Client: What surface does the binder cover on this target, Dnd system-associated protein 4 from Halobacteria?

Consultant: A largely hydrophobic stretch of helices and loops, bordered by acidic side chains. The binder lays two helices and their connecting loop across it.

Client: Here is the target: MSTTARRLKTARFDIYRNMVLRTARKNDNVKVTDKNDYPFDTNYELFTAGLVLGFLRDDPRTESEGSYSQDFIQVNRVGGSSENEYREGIEFIYKLIELEHSDEDPDDSELWELALQYADAGVEAINQDISLKDEFDLLAFIDEADQKWEDRLEDVLVDQ
And the starting binder, our first parent sequence: YEEEVEAFDAVVAEMTAKIESMKKDPLHAGIPWLIKLLENLRKNFIAIGKKRFSEKFGIPFPER

Consultant: All structures and outcomes here are computed, not measured, with each effect coming from a comparison of predicted interfaces.

Client: What happens with M15I in the binder's first helix, plus N40S and F45H in its second?

Consultant: The modelled interaction is about unchanged. I15 keeps the target's L138 and L139 but loses I142, S40 shifts a hydrogen bond from target Y86 to E45, and the more polar H45 only grazes L138, where phenylalanine packed. The parent sequence stays.

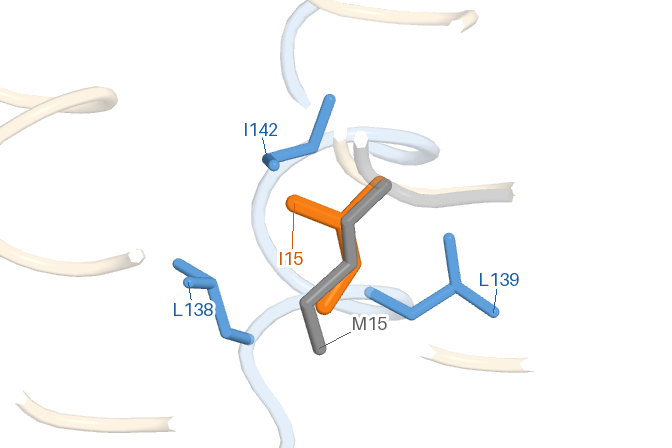
M15I beside target L138, L139 and I142, with the old side chain gray, the new orange and target residues blue. These views use one predicted model apiece and draw its polar contacts as dashes; the description keeps to bonds found in a majority of the models.

Client: And R42V, in the second helix?

Consultant: It makes no real difference to the modelled interaction. Valine packs against the target's L138, which arginine hardly reached. The hydrophobic match looks reasonable, but brings no net gain.

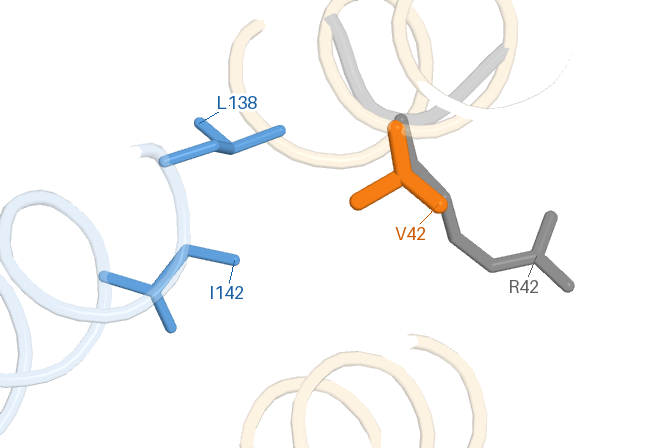
R42V with target L138 and I142.

Client: What about M15L?

Consultant: The modelled interaction holds level. Like isoleucine, leucine keeps the target's L138 and L139 without matching methionine's reach to I142, so that contact seems dispensable.

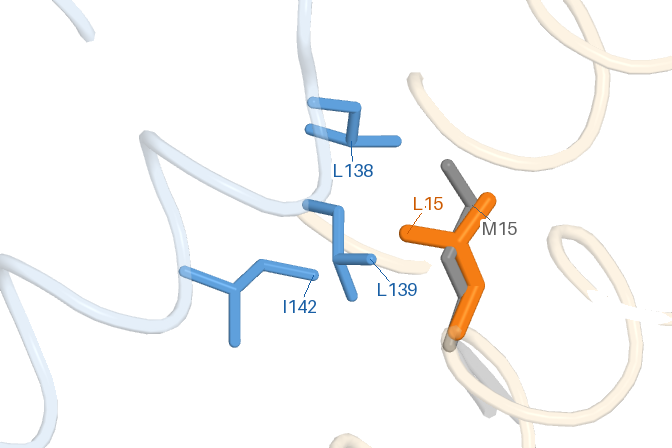
M15L with target L138, L139 and I142.

Client: Suppose M15I and F45H come with K36A, in the second helix.

Consultant: Again the modelled interaction scarcely moves. I15 and H45 give up the same packing as before, while alanine still touches the target's E85 without lysine's length or charge.

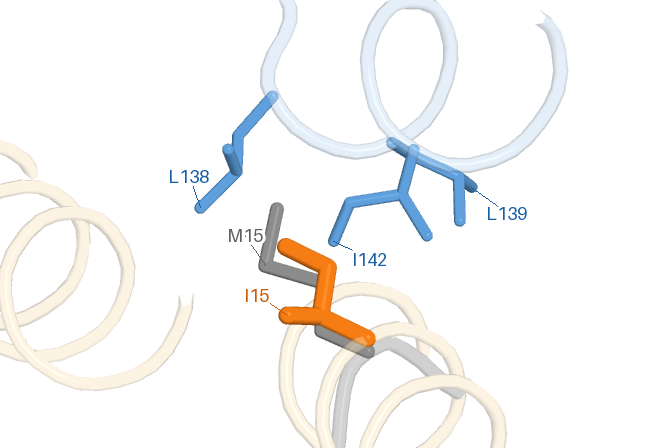
M15I near target L138, L139 and I142.

Client: How does L38M, also in that helix, fare?

Consultant: The modelled interaction stays about the same. Leucine packs on the target's F141 and I142, and the more flexible methionine keeps only I142, apparently enough here.

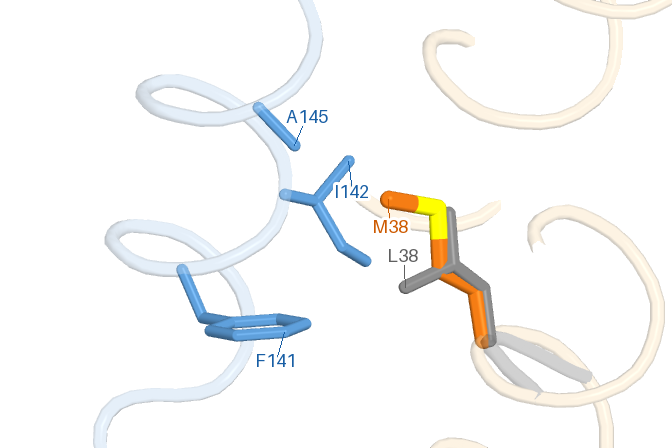
L38M with target F141, I142 and A145.

Client: And N40H with A47L, further along the helix?

Consultant: Neither stronger nor weaker, by prediction. Histidine trades the hydrogen bond to target Y86 for bonds to the acidic D41 and E45. Leucine, like alanine, only brushes the target's N36.

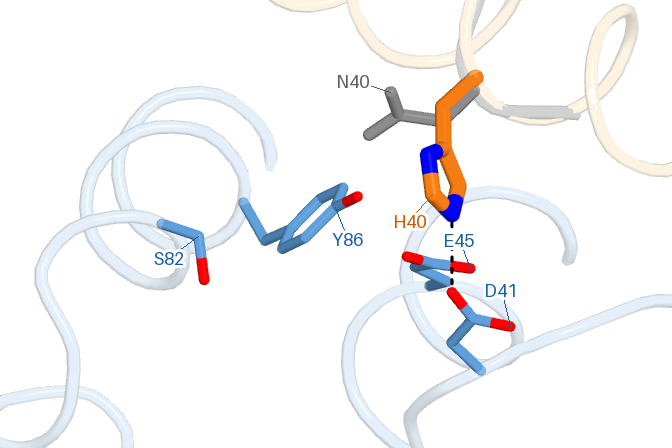
N40H with target D41, E45, S82 and Y86.

Client: What does H28F do in the connecting loop?

Consultant: The modelled interaction gets stronger. Histidine hydrogen-bonds to the backbone of target D146. Phenylalanine gives up that bond, still packs on D146 and adds W149, so packing against the tryptophan's broad ring probably outweighs the loss. This mutant becomes the parent sequence.

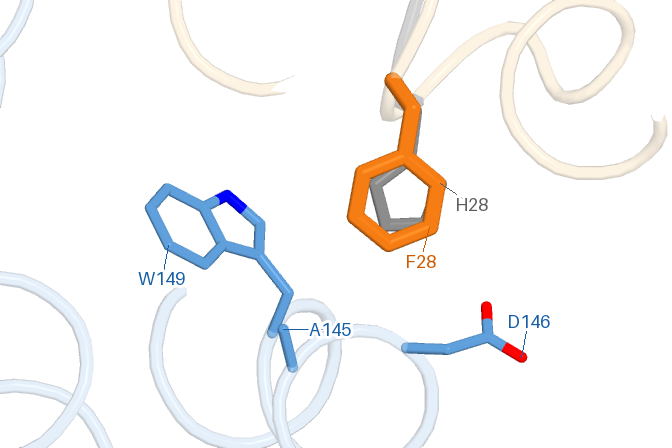
H28F with target A145, D146 and W149.

Client: What about N40S alone?

Consultant: No appreciable change in the modelled interaction. The shorter serine hydrogen-bonds to the target's E45 instead of Y86, and binder K36 gains a salt bridge to E85, to no overall advantage.

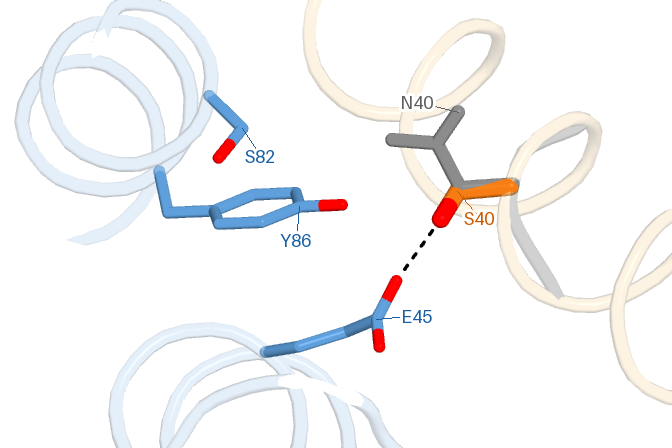
N40S with target E45, S82 and Y86.

Client: And K18R, in the first helix?

Consultant: The modelled interaction is much as before. Lysine forms salt bridges with the target's D143 and D146. Arginine keeps the positive charge, the D143 bridge and packing on I142, which seems to suffice.

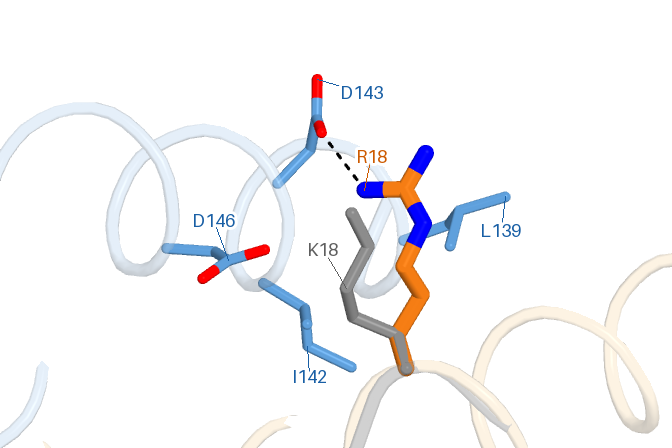
K18R with target L139, I142, D143 and D146.

Client: How about F28N in the loop, with L34K and L41S in the second helix?

Consultant: The modelled interaction gets much weaker, and no reliable bound arrangement emerges. In the parent sequence, F28 and L34 pack on the target's W149, while L41 sits against F40, E45, F136 and L138. Polar replacements probably strip away that hydrophobic packing, though no single swap can be blamed.

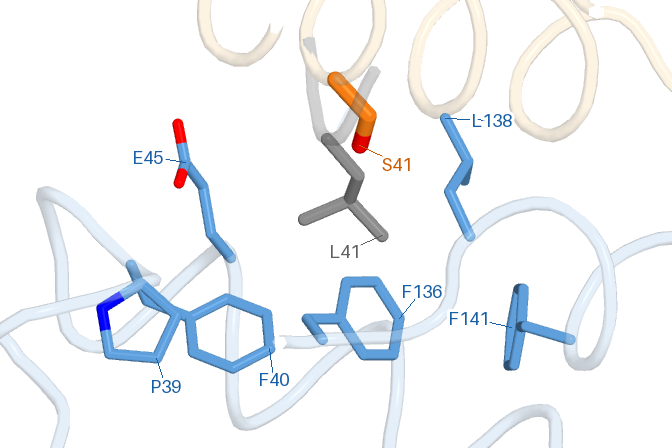
L41S with target P39, F40, E45, F136, L138 and F141.

Client: What if charges are reversed, with E14K in the first helix and K36E in the second?

Consultant: That leaves the modelled interaction about level. K14 packs on the target's L139 as glutamate did, and E36 stays against E85 while hydrogen-bonding to S82. Neither position appears to demand a particular charge.

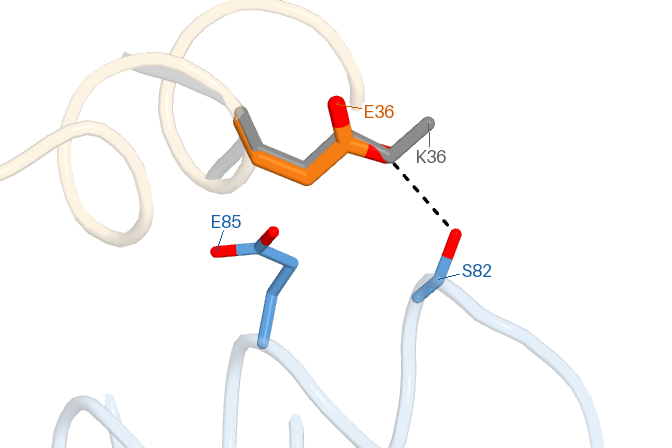
K36E with target S82 and E85.

Client: And L27Y in the loop, with R42S and K51R in the second helix?

Consultant: The modelled interaction hardly shifts. Tyrosine leaves the target's W149, hydrogen-bonds to E150 and packs on L153. S42 only skims L138, as arginine did. R51 exchanges salt bridges to target D34 and D37 for a hydrogen bond to N36. Gains and losses may cancel.

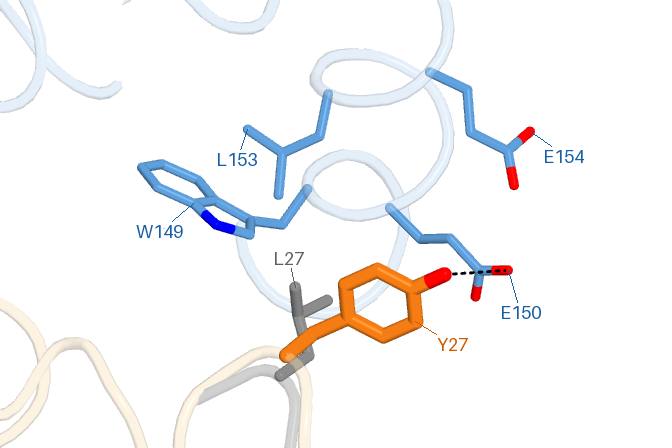
L27Y with target W149, E150, L153 and E154.

Client: What about I31A in the loop with K36L?

Consultant: Together they strengthen the modelled interaction. The smaller A31 keeps the target's W149 and loses F92, while leucine packs on E85 as lysine did. Binder L27 trades packing on W149 for a backbone hydrogen bond to it. The loop may settle differently, but the contacts don't clearly explain the gain or credit either swap. Both enter the parent sequence.

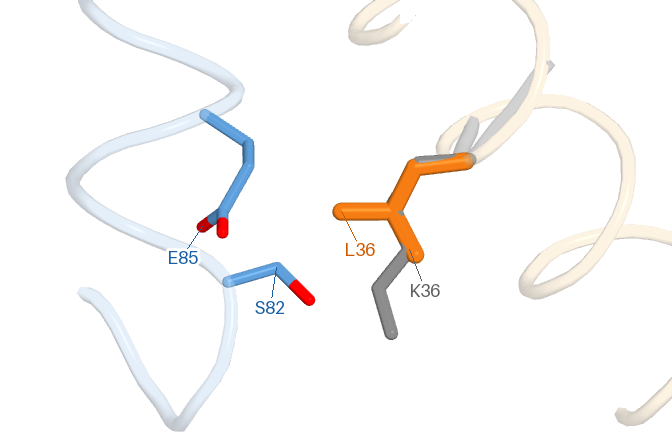
K36L with target S82 and E85.

Client: How do E14H, M15Y and K51H fare together?

Consultant: The modelled interaction comes out far weaker. H14 still touches the target's L139. Y15 keeps L138 and L139 and adds a hydrogen bond to the L139 backbone, while binder F45 loses L138. H51 hydrogen-bonds to target D34 but drops the salt bridges to D34 and D37. Tyrosine's bulk or the lost charge could contribute, although the K51R mutant lost those bridges without harm.

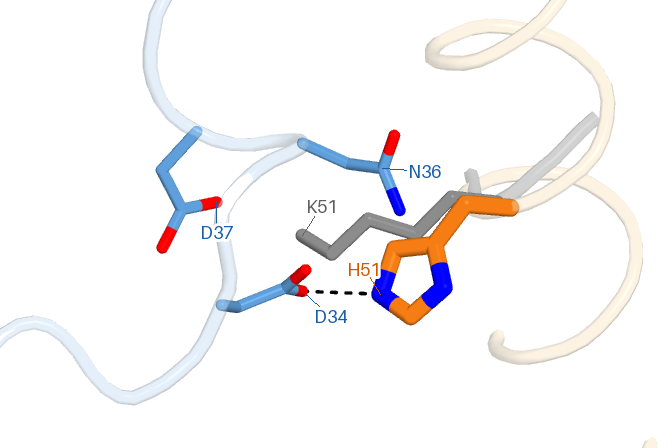
K51H with target D34, N36 and D37.

Client: And F28V, with W33D and N44M in the second helix?

Consultant: A large weakening of the modelled interaction follows, leaving no dependable placement for the binder. In the parent sequence, W33 nestles among the target's T48, V52, E88, G89, F92, I93 and W149. A small, charged aspartate suits that mostly nonpolar pocket poorly and is a likely cause. But the mutant also removes F28's ring from W149, and N44's side chain that hydrogen-bonds to the target's P39 backbone.

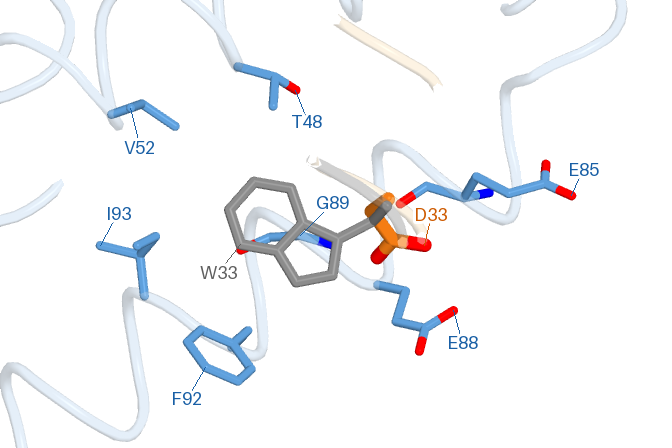
W33D laid onto the parent sequence's pose, with target T48, V52, E85, E88, G89, F92 and I93.

Client: What about L27A, with I48V in the second helix?

Consultant: The modelled interaction is essentially the same. Alanine keeps the backbone hydrogen bond to target W149, which needs no particular side chain, and still touches E150. The shorter V48 keeps the target's N36 but loses P39.

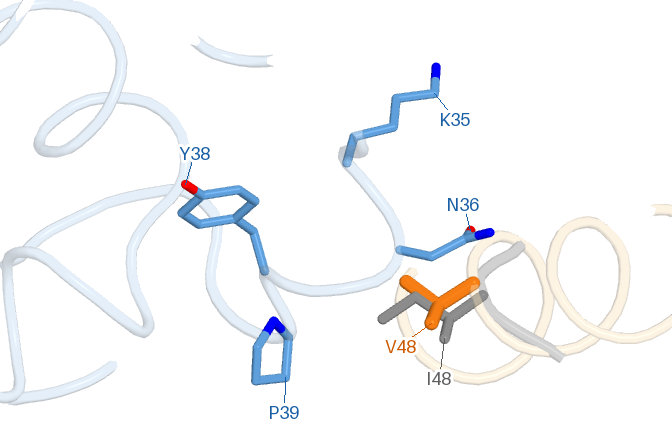
I48V with target K35, N36, Y38 and P39.

Client: And Y1S at the binder's N-terminus, with L27V and N40S?

Consultant: The modelled interaction gets much stronger. Position 1 has no steady target contact before or after. V27 packs on the target's W149 in place of the backbone bond and keeps E150. S40 bonds to E45 instead of S82 and Y86. Binder M15 regains I142, and N44 its bond to D41. Better packing on W149 may help, but no swap is isolated, and N40S alone was neutral earlier. This is now the parent sequence.

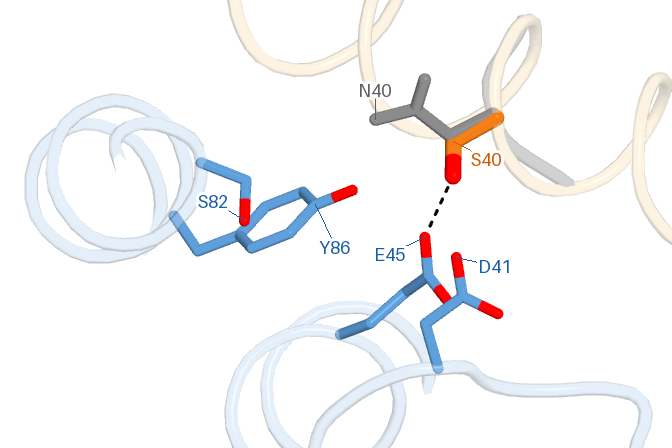
N40S with target D41, E45, S82 and Y86.

Client: How about K18H and M22L in the first helix, with A47G?

Consultant: Little changes in the modelled interaction. Histidine replaces lysine's salt bridges to target D143 and D146 with packing and a hydrogen bond to D146. L22 touches D146 as methionine did, and G47 stays barely within reach of target N36. The parent sequence stands.

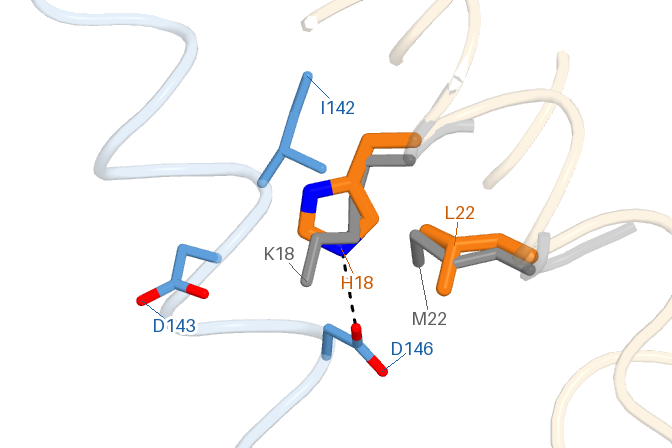
K18H and M22L with target I142, D143 and D146.

Client: And I19V in the first helix, with F28L?

Consultant: This pair weakens the modelled interaction. Valine barely reaches the target's I142, where isoleucine packed. L28 still touches W149, but binder V27 and A31 lose it. Smaller side chains plausibly loosen both patches, though their shares can't be separated.

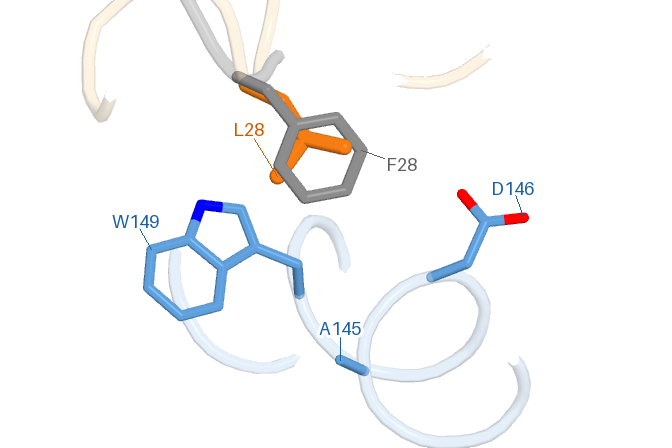
F28L with target A145, D146 and W149.

Client: Which design comes out best overall?

Consultant: The one carrying Y1S, L27V, H28F, I31A, K36L and N40S, with a confidently predicted interface and a modelled interaction much stronger than at the start.
Its sequence is: SEEEVEAFDAVVAEMTAKIESMKKDPVFAGAPWLILLLESLRKNFIAIGKKRFSEKFGIPFPER

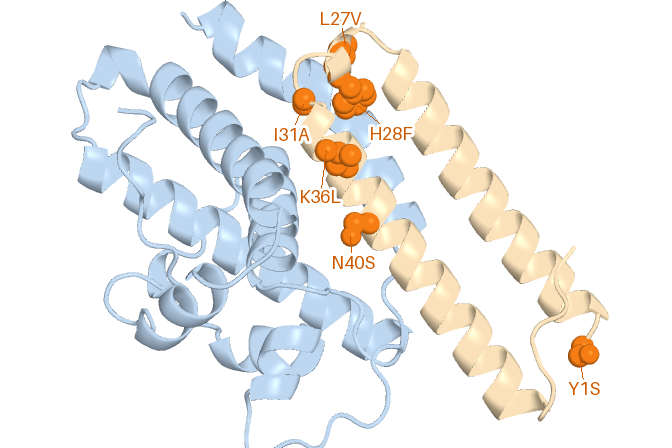
The final complex, with the target pale blue, the binder pale orange and side chains that differ from the start as orange spheres.

Client: So what does this target want from a binder?

Consultant: The predictions favor hydrophobic packing at the center. Around the target's W149, that means phenylalanine at binder position 28, the only swap that helps by itself, accompanied by V27, A31 and L34. The best design also keeps W33 in the pocket by target F92 and I93, L37 against A49 and Y86, and L41 against F40, F136 and L138. Aliphatic side chains at binder positions 15, 19 and 38 cover the target's L138, L139 and I142.

Toward the rim, the predictions allow more variety. Binder position 40 accepts several hydrogen-bonding side chains, and 36 takes charged or nonpolar ones. Lysines at 18 and 51 complement the target's aspartates, though individual salt bridges appear replaceable.

They disfavor polar or charged replacements across binder positions 28, 33, 34 and 41, shrinking 19 and 28 together, and combining Y15 with H14 and H51. Each of those cautions rests on combined swaps, so it applies most firmly to the combinations.